The starting design was a helical minibinder of 68 residues, set against hydroxyacylglutathione hydrolase from Perkinsus olseni.

Target sequence: MMDGLDKAVEGGDEFKFGDLTVKVYDLPGHTRGHVGYHFPEANAFFCGDTLFVLGCGRMFEGTKGQFWSTLQKIRGLPKDTVMFCAHEYSQSNAKFARYVDPTNECLKTASDVITDMRSRGEATVPSMLADELLCNPFLRVEDEAIQKRAAELTKTQAHDLSDVFAQVRLLKDSF

Starting binder: MSDKELLRKLAKSFVKYEYAKDGSSDSKEHFKEFIKIFKMFSEDNREILIKIFEDNSFEVFKEVYEER

Predicted structure:
Amino acid sequence: MMDGLDKAVEGGDEFKFGDLTVKVYDLPGHTRGHVGYHFPEANAFFCGDTLFVLGCGRMFEGTKGQFWSTLQKIRGLPKDTVMFCAHEYSQSNAKFARYVDPTNECLKTASDVITDMRSRGEATVPSMLADELLCNPFLRVEDEAIQKRAAELTKTQAHDLSDVFAQVRLLKDSF
Amino acid sequence: MSDKELLRKLAKSFVKYEYAKDGSSDSKEHFKEFIKIFKMFSEDNREILIKIFEDNSFEVFKEVYEER
Repeated sequence: MMDGLDKAVEGGDEFKFGDLTVKVYDLPGHTRGHVGYHFPEANAFFCGDTLFVLGCGRMFEGTKGQFWSTLQKIRGLPKDTVMFCAHEYSQSNAKFARYVDPTNECLKTASDVITDMRSRGEATVPSMLADELLCNPFLRVEDEAIQKRAAELTKTQAHDLSDVFAQVRLLKDSF
Repeated sequence: MSDKELLRKLAKSFVKYEYAKDGSSDSKEHFKEFIKIFKMFSEDNREILIKIFEDNSFEVFKEVYEER
């Protein structure tokens, strides 16, 4: 299929969208060739299947190191970035998030809000990156409580943050 | 309306359509709003949006493909 952006579809590319700048990010991990689109002037990031509200995509084609590196790119975006993911998985993601991060009060509040919104048929996407940084366990692998919880639940040692990410992803996959 | 404001309006209408409860009359109304806003963009910008929707596996892509 032809489109007007054949050369603009790899990480590092920048182009104009009217008055706005679009920055392309390579987001390998869920799939090898996944890309995200950042509109910094509009405070919007389209992340597809990489990050969800309180979750992340499965690791189909990538490694734990690639996926963790991808998530670090997202963590580096301005905190007021609004994140547009591909699916409304927020309720099920919140259940798992609370399983691996049970003492996180911000997460408890976010989970209650999501439940209320979904009871009214309201979409929980997009979410604010600032909130994801406080609540999403896949973005919070530096947190000591999550590290301890993940090690206890998997009965494995993590040697770096990509290991902690992999522990959390494994727990989600079997949840 | 600035491109920033237009993009934000599109994104809000997209979210309402993409994640609404299946088959409701509200879903059809949200899609009409989304298409109205989508058509306010230039042809070049509509092609960019279609590429984003395709690359990011948004179901709305199938509906807007005919409108480019």

The binder lay on the target mainly through helices 1 and 3. On helix 1, Leu7 met target Phe17 and Phe39, Ala11 and Val15 met target Phe84, and Tyr19 reached the loop around target His87. Helix 3 laid Ile48, Leu49 and Ile52 across a largely aromatic patch, while Asn45, Asp55 and Asn56 made hydrogen bonds. All structures and binding effects here are computed, and only experiments could confirm them.

## Variant 1: Val15→Gly

Val15→Gly left predicted affinity essentially unchanged. Valine had rested on target Phe84, Val125 and Pro126, whereas glycine only grazed Ala123 and Val125. Binder Phe58 picked up contact with target Phe84, perhaps compensating. The starting sequence remained the working design.

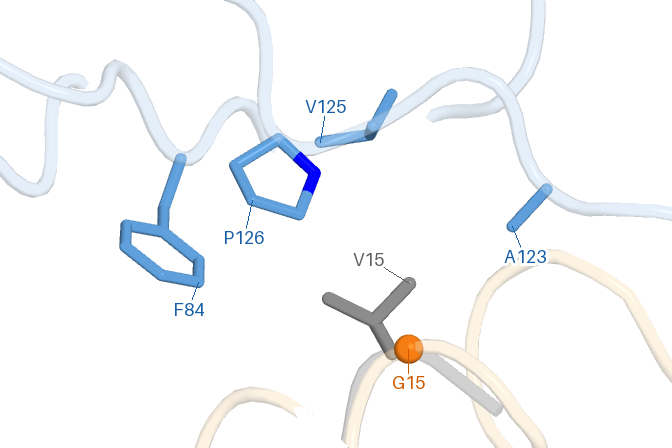
Val15→Gly beside target Phe84, Val125 and Pro126, with the old side chain gray, the new one orange and target residues blue. Dashes in these pictures mark polar contacts in a single prediction; the text goes by what most predictions agree on, which may be fewer bonds.

## Variant 2: Leu7→Glu

Leu7→Glu was predicted to destabilize the complex severely and was dropped. Leucine had sat against target Phe17 and Phe39; with glutamate, no reliable binding arrangement emerged. Burying a carboxylate among aromatic rings probably cost too much, since it gives up water without gaining a polar partner.

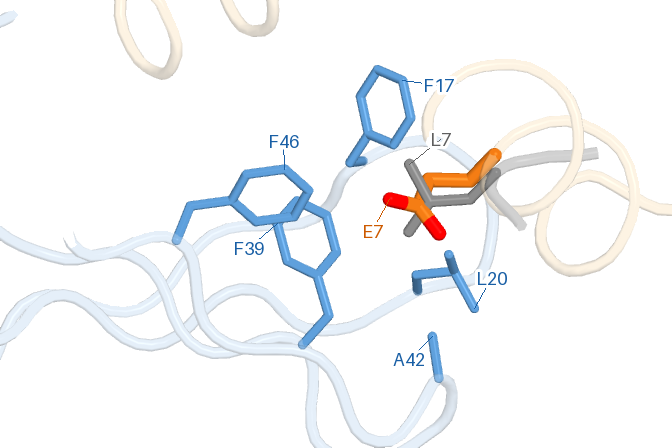
Leu7→Glu with target Phe17, Leu20, Phe39 and Phe46.

## Variant 3: Phe41→Thr

The predicted effect of Phe41→Thr was neutral, and it was not kept. The ring on this binder loop had touched target Phe17, while threonine made no lasting contact. Helix 3 also covered Phe17, which may have made the ring dispensable.

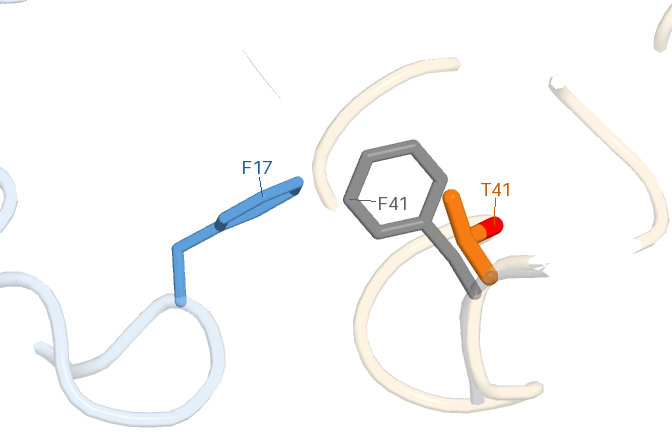
Phe41→Thr near target Phe17.

## Variant 4: Ile52→Lys

With Ile52→Lys, predicted affinity fell sharply, so isoleucine stayed. It had nestled among target Tyr37, Phe39 and Phe46, and the lysine variant could not be placed with confidence. A charged amine was probably a poor match for this water-excluding surface.

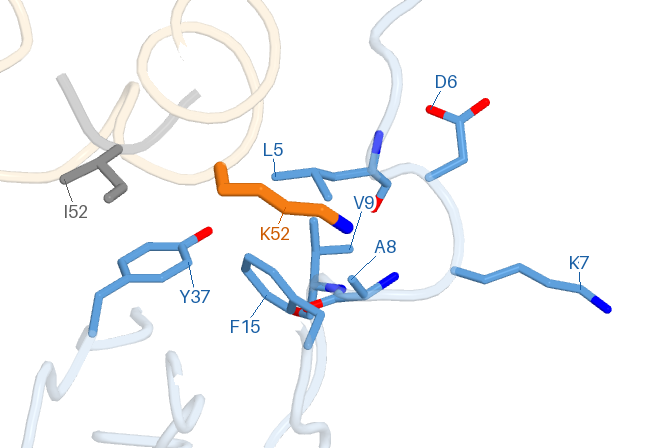
Ile52→Lys overlaid on the earlier design's pose, near target Leu5, Val9, Phe15 and Tyr37.

## Variant 5: Ala11→Glu + Leu49→Tyr + Glu54→Met + Ser57→Ala

This combination was expected to hurt badly and was set aside. No dependable pose was found. Previously, Ala11 had contacted target Phe84 and Leu49 target Phe17, while binder positions 54 and 57 were peripheral. New charge at 11 or bulk at 49 could have been responsible, but neither was tested alone.

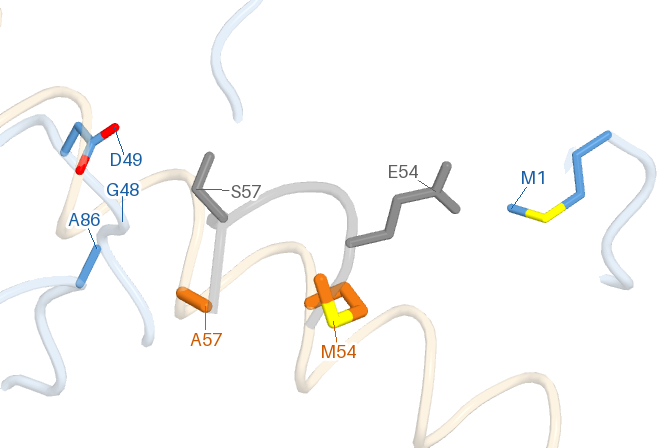
Glu54→Met + Ser57→Ala overlaid on the earlier design's pose, with target Met1, Gly48, Asp49 and Ala86.

## Variant 6: Asn56→Gln

Asn56→Gln was predicted to improve binding, and this variant became the working design. Asparagine, on helix 3, had hydrogen-bonded to the backbone of target Val35 and Gly48. Glutamine kept those bonds and its packing on target Phe46, and also bonded to the Cys47 backbone. The extra methylene plausibly gave the amide a better reach, although binder Ile52 lost contact with target Phe46, and Asp55 with target Val35.

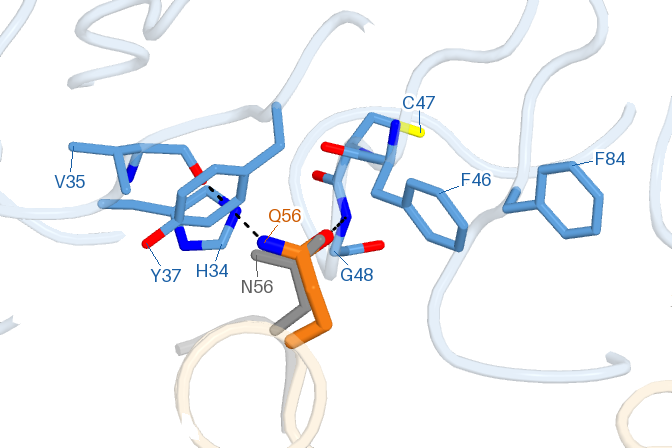
Asn56→Gln with target Val35, Phe46, Cys47 and Gly48.

## Variant 7: Asn45→Val

For Asn45→Val the predicted effect was strongly negative, and asparagine was retained. Both side chains lay against target Phe17, but valine could not make the hydrogen bond to the target Gly18 backbone. Binder Phe41 also slipped off Phe17. The amide may have anchored this end of helix 3, and a β-branched residue also suits a helix poorly.

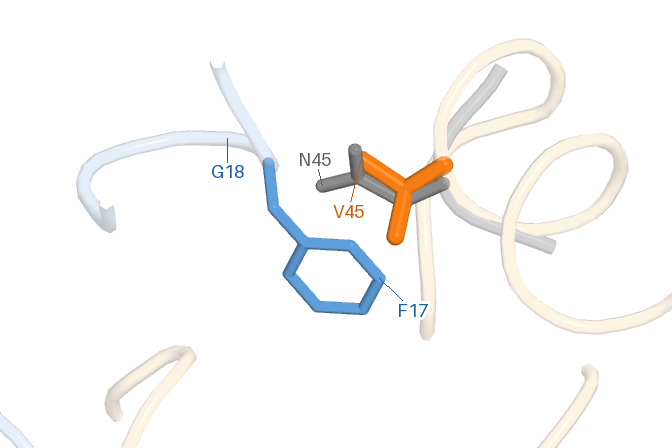
Asn45→Val beside target Phe17 and Gly18.

## Variant 8: Ala20→Phe + Ile48→Phe + Ile52→Trp + Gln56→Thr

Together these mutations were predicted to impair binding greatly, and none was kept. The model gave no trustworthy pose. Ala20 had been clear of the target, but Ile48 had fitted against target Leu5, Phe15 and Phe17, and Ile52 against Tyr37 and Phe39. Larger rings may have crowded that patch, while threonine was probably too short for Gln56's backbone bonds. Their separate effects were unresolved.

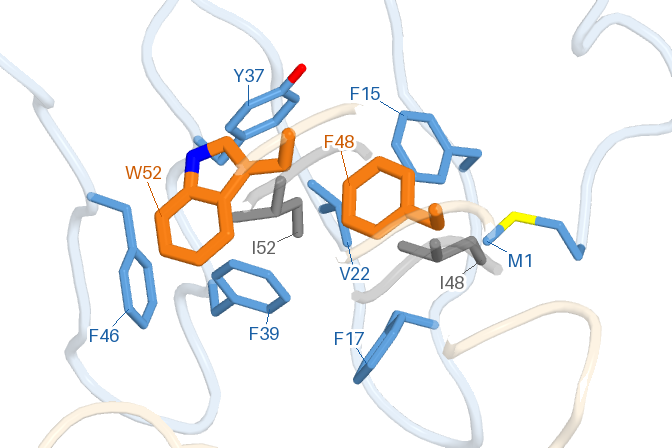
Ile48→Phe + Ile52→Trp with target Phe15, Phe17, Tyr37 and Phe39.

## Variant 9: Ile48→Tyr + Leu49→Ile + Lys51→Phe + Gln56→Tyr

Predicted affinity fell steeply with this set, leaving the working design as it was. Tyr48 and Ile49 kept their predecessors' partners, and Phe51 gained packing on target Leu5, Val9 and Tyr37. Tyr56 traded the backbone bond to target Val35 for one to Phe84. Meanwhile, binder Asp55 lost its hydrogen bond to target Tyr37, and Phe58 left target Phe46. The added bulk may have shifted helix 3, but the contacts did not clearly explain so large a drop.

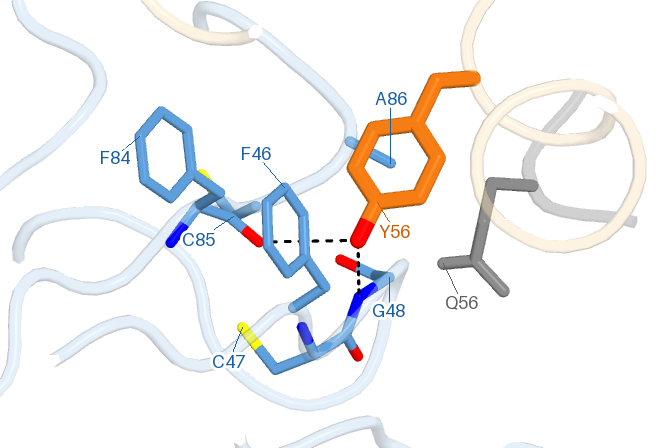
Gln56→Tyr with target Cys47, Gly48, Phe84 and Cys85, the old binder overlaid on the new pose.

## Variant 10: Ile48→Phe

On its own, Ile48→Phe was expected to hurt, and it was discarded. The ring kept target Phe15 and Phe17 but exchanged Leu5 for Val22 and Tyr37. New backbone bonds from binder Tyr19 to target Ala86 and His87 did not make up the difference. Compact isoleucine seemed the better shape, consistent with both earlier sets that put a ring here.

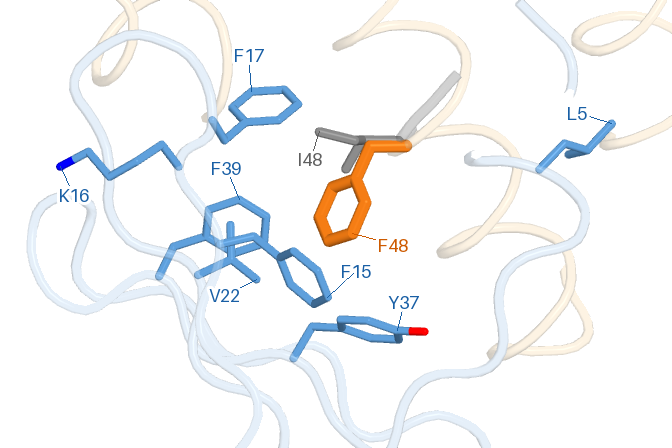
Ile48→Phe among target Leu5, Phe15, Phe17, Val22 and Tyr37.

## Variant 11: Tyr19→Phe

Tyr19→Phe was predicted to stabilize the complex and joined Gln56 in the working design. By this stage, tyrosine had been bonding to the target Cys85 backbone and touching Ala123 and Val125. Phenylalanine gave up that bond but spread its packing to target Ala86, His87 and Glu88. Without a hydroxyl to satisfy, the ring could apparently settle more snugly between the loops.

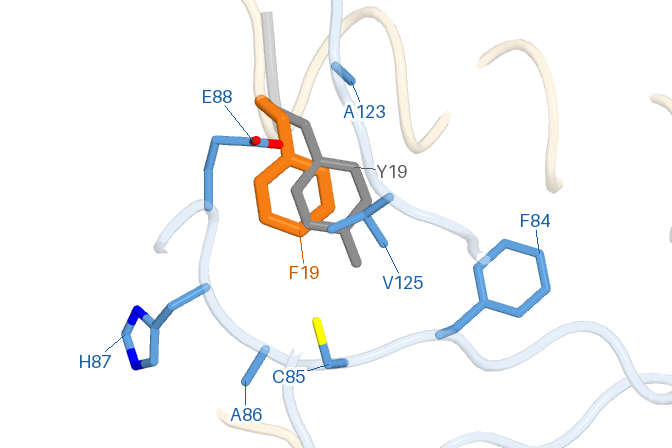
Tyr19→Phe with target Cys85, Ala86, His87, Glu88, Ala123 and Val125.

## Variant 12: Leu7→Tyr + Ala11→Arg + Phe19→Ala + Lys21→His

The predicted effect of this group was heavily negative, so it went no further. Its position on the target was uncertain. Leu7 had lain against target Phe17, Leu20 and Phe39, and Ala11 against Phe84; both became larger and more polar. Phe19 lost its ring, whereas Lys21 had no steady contact to lose. Any of the helix 1 mutations could have contributed.

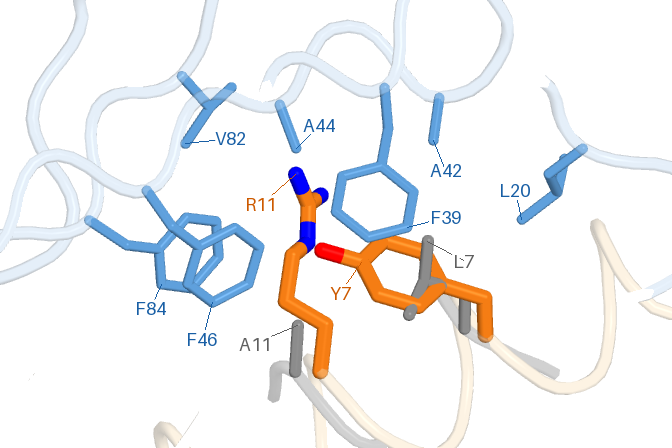
Leu7→Tyr + Ala11→Arg with target Leu20, Phe39, Phe46 and Phe84.

## Variant 13: Gly23→Glu

Gly23→Glu was expected to make little difference and was not adopted. Neither residue at this loop position held contact with the target, which probably explains the tolerance, though nearby binder Lys21 did come to touch target Gly121.

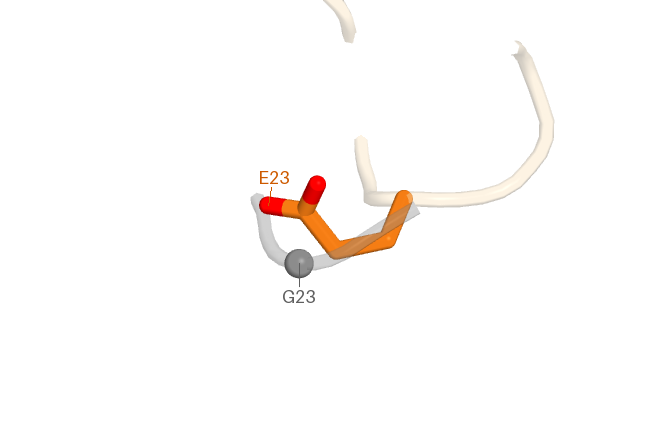
Gly23→Glu with the old binder overlaid on the new pose and no target residue close enough to draw.

## Variant 14: Asp3→Asn + Lys12→Ile + Val15→Ser + Ile35→Val

Predicted affinity rose with these mutations, and all entered the working design. Asp3 had bonded to the backbone of target Asp19 while sitting near its like charge; asparagine still bonded to that residue, without the repulsion. Ile12 reached target Phe84, which lysine had not. Ser15 retained only target Val125, and binder position 35 stayed off the interface.

Elsewhere, binder Arg8 gained a bond to the target Ala42 backbone, while Gln56 lost its contacts with target Phe46 and Cys47. Charge relief and new nonpolar packing were both plausible contributors, but no mutation was isolated.

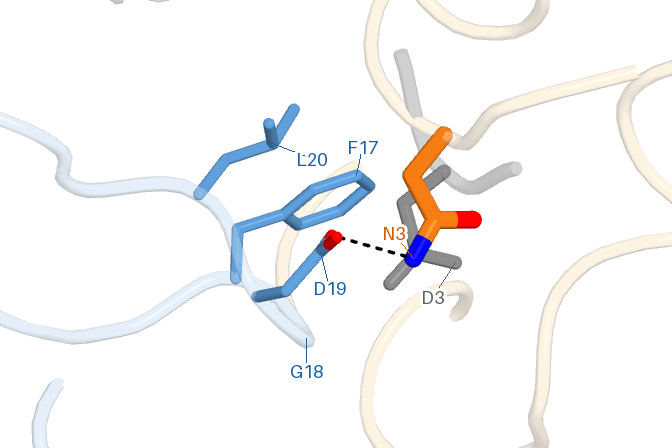
Asp3→Asn near target Gly18, Asp19 and Leu20.

## Variant 15: Phe19→Val

Phe19→Val was predicted to impair binding, so phenylalanine stayed. Valine touched target Glu88, Arg118 and Ala123, but lost Ala86, His87 and Val125, along with the binder's backbone bond to Arg118. Being hydrophobic was apparently not enough, as the site seemed to need a ring's reach and breadth.

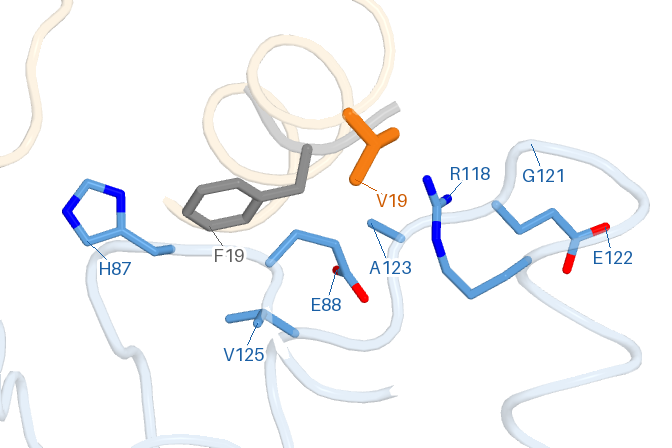
Phe19→Val with target His87, Glu88, Arg118, Ala123 and Val125.

## The resulting design and its lessons

The best design was variant 14, carrying Asp3→Asn + Lys12→Ile + Val15→Ser + Tyr19→Phe + Ile35→Val + Asn56→Gln. It was predicted to bind far better than the start, with a confidently modelled interface.

Final binder: MSNKELLRKLAISFSKYEFAKDGSSDSKEHFKEFVKIFKMFSEDNREILIKIFEDQSFEVFKEVYEER

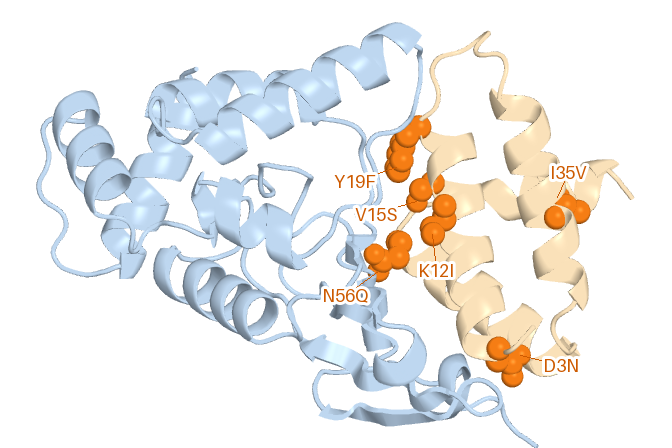
The whole final complex, with the target pale blue, the binder pale orange and side chains differing from the start as orange spheres.

The predictions favored aliphatic binder residues against the target's aromatic patch: Leu7 by target Leu20 and Phe39, Ile48 by Phe15 and Phe17, and Ile52 by Tyr37 and Phe39. Binder position 19 did best with phenylalanine between the target's His87 and Val125 loops. Amides were preferred where target backbone was available, with Asn45 at Gly18 and Gln56 at Gly48.

Support for a neutral Asn3 beside target Asp19, and for small Ala11 and nonpolar Ile12 over target Phe84, came only from combined mutations. Binder positions 15, 23 and 41 tolerated the single substitutions tried. The predictions argued against charge at binder position 7 or 52, a ring at 48, a small side chain at 19, and loss of the hydrogen-bonding amide at 45.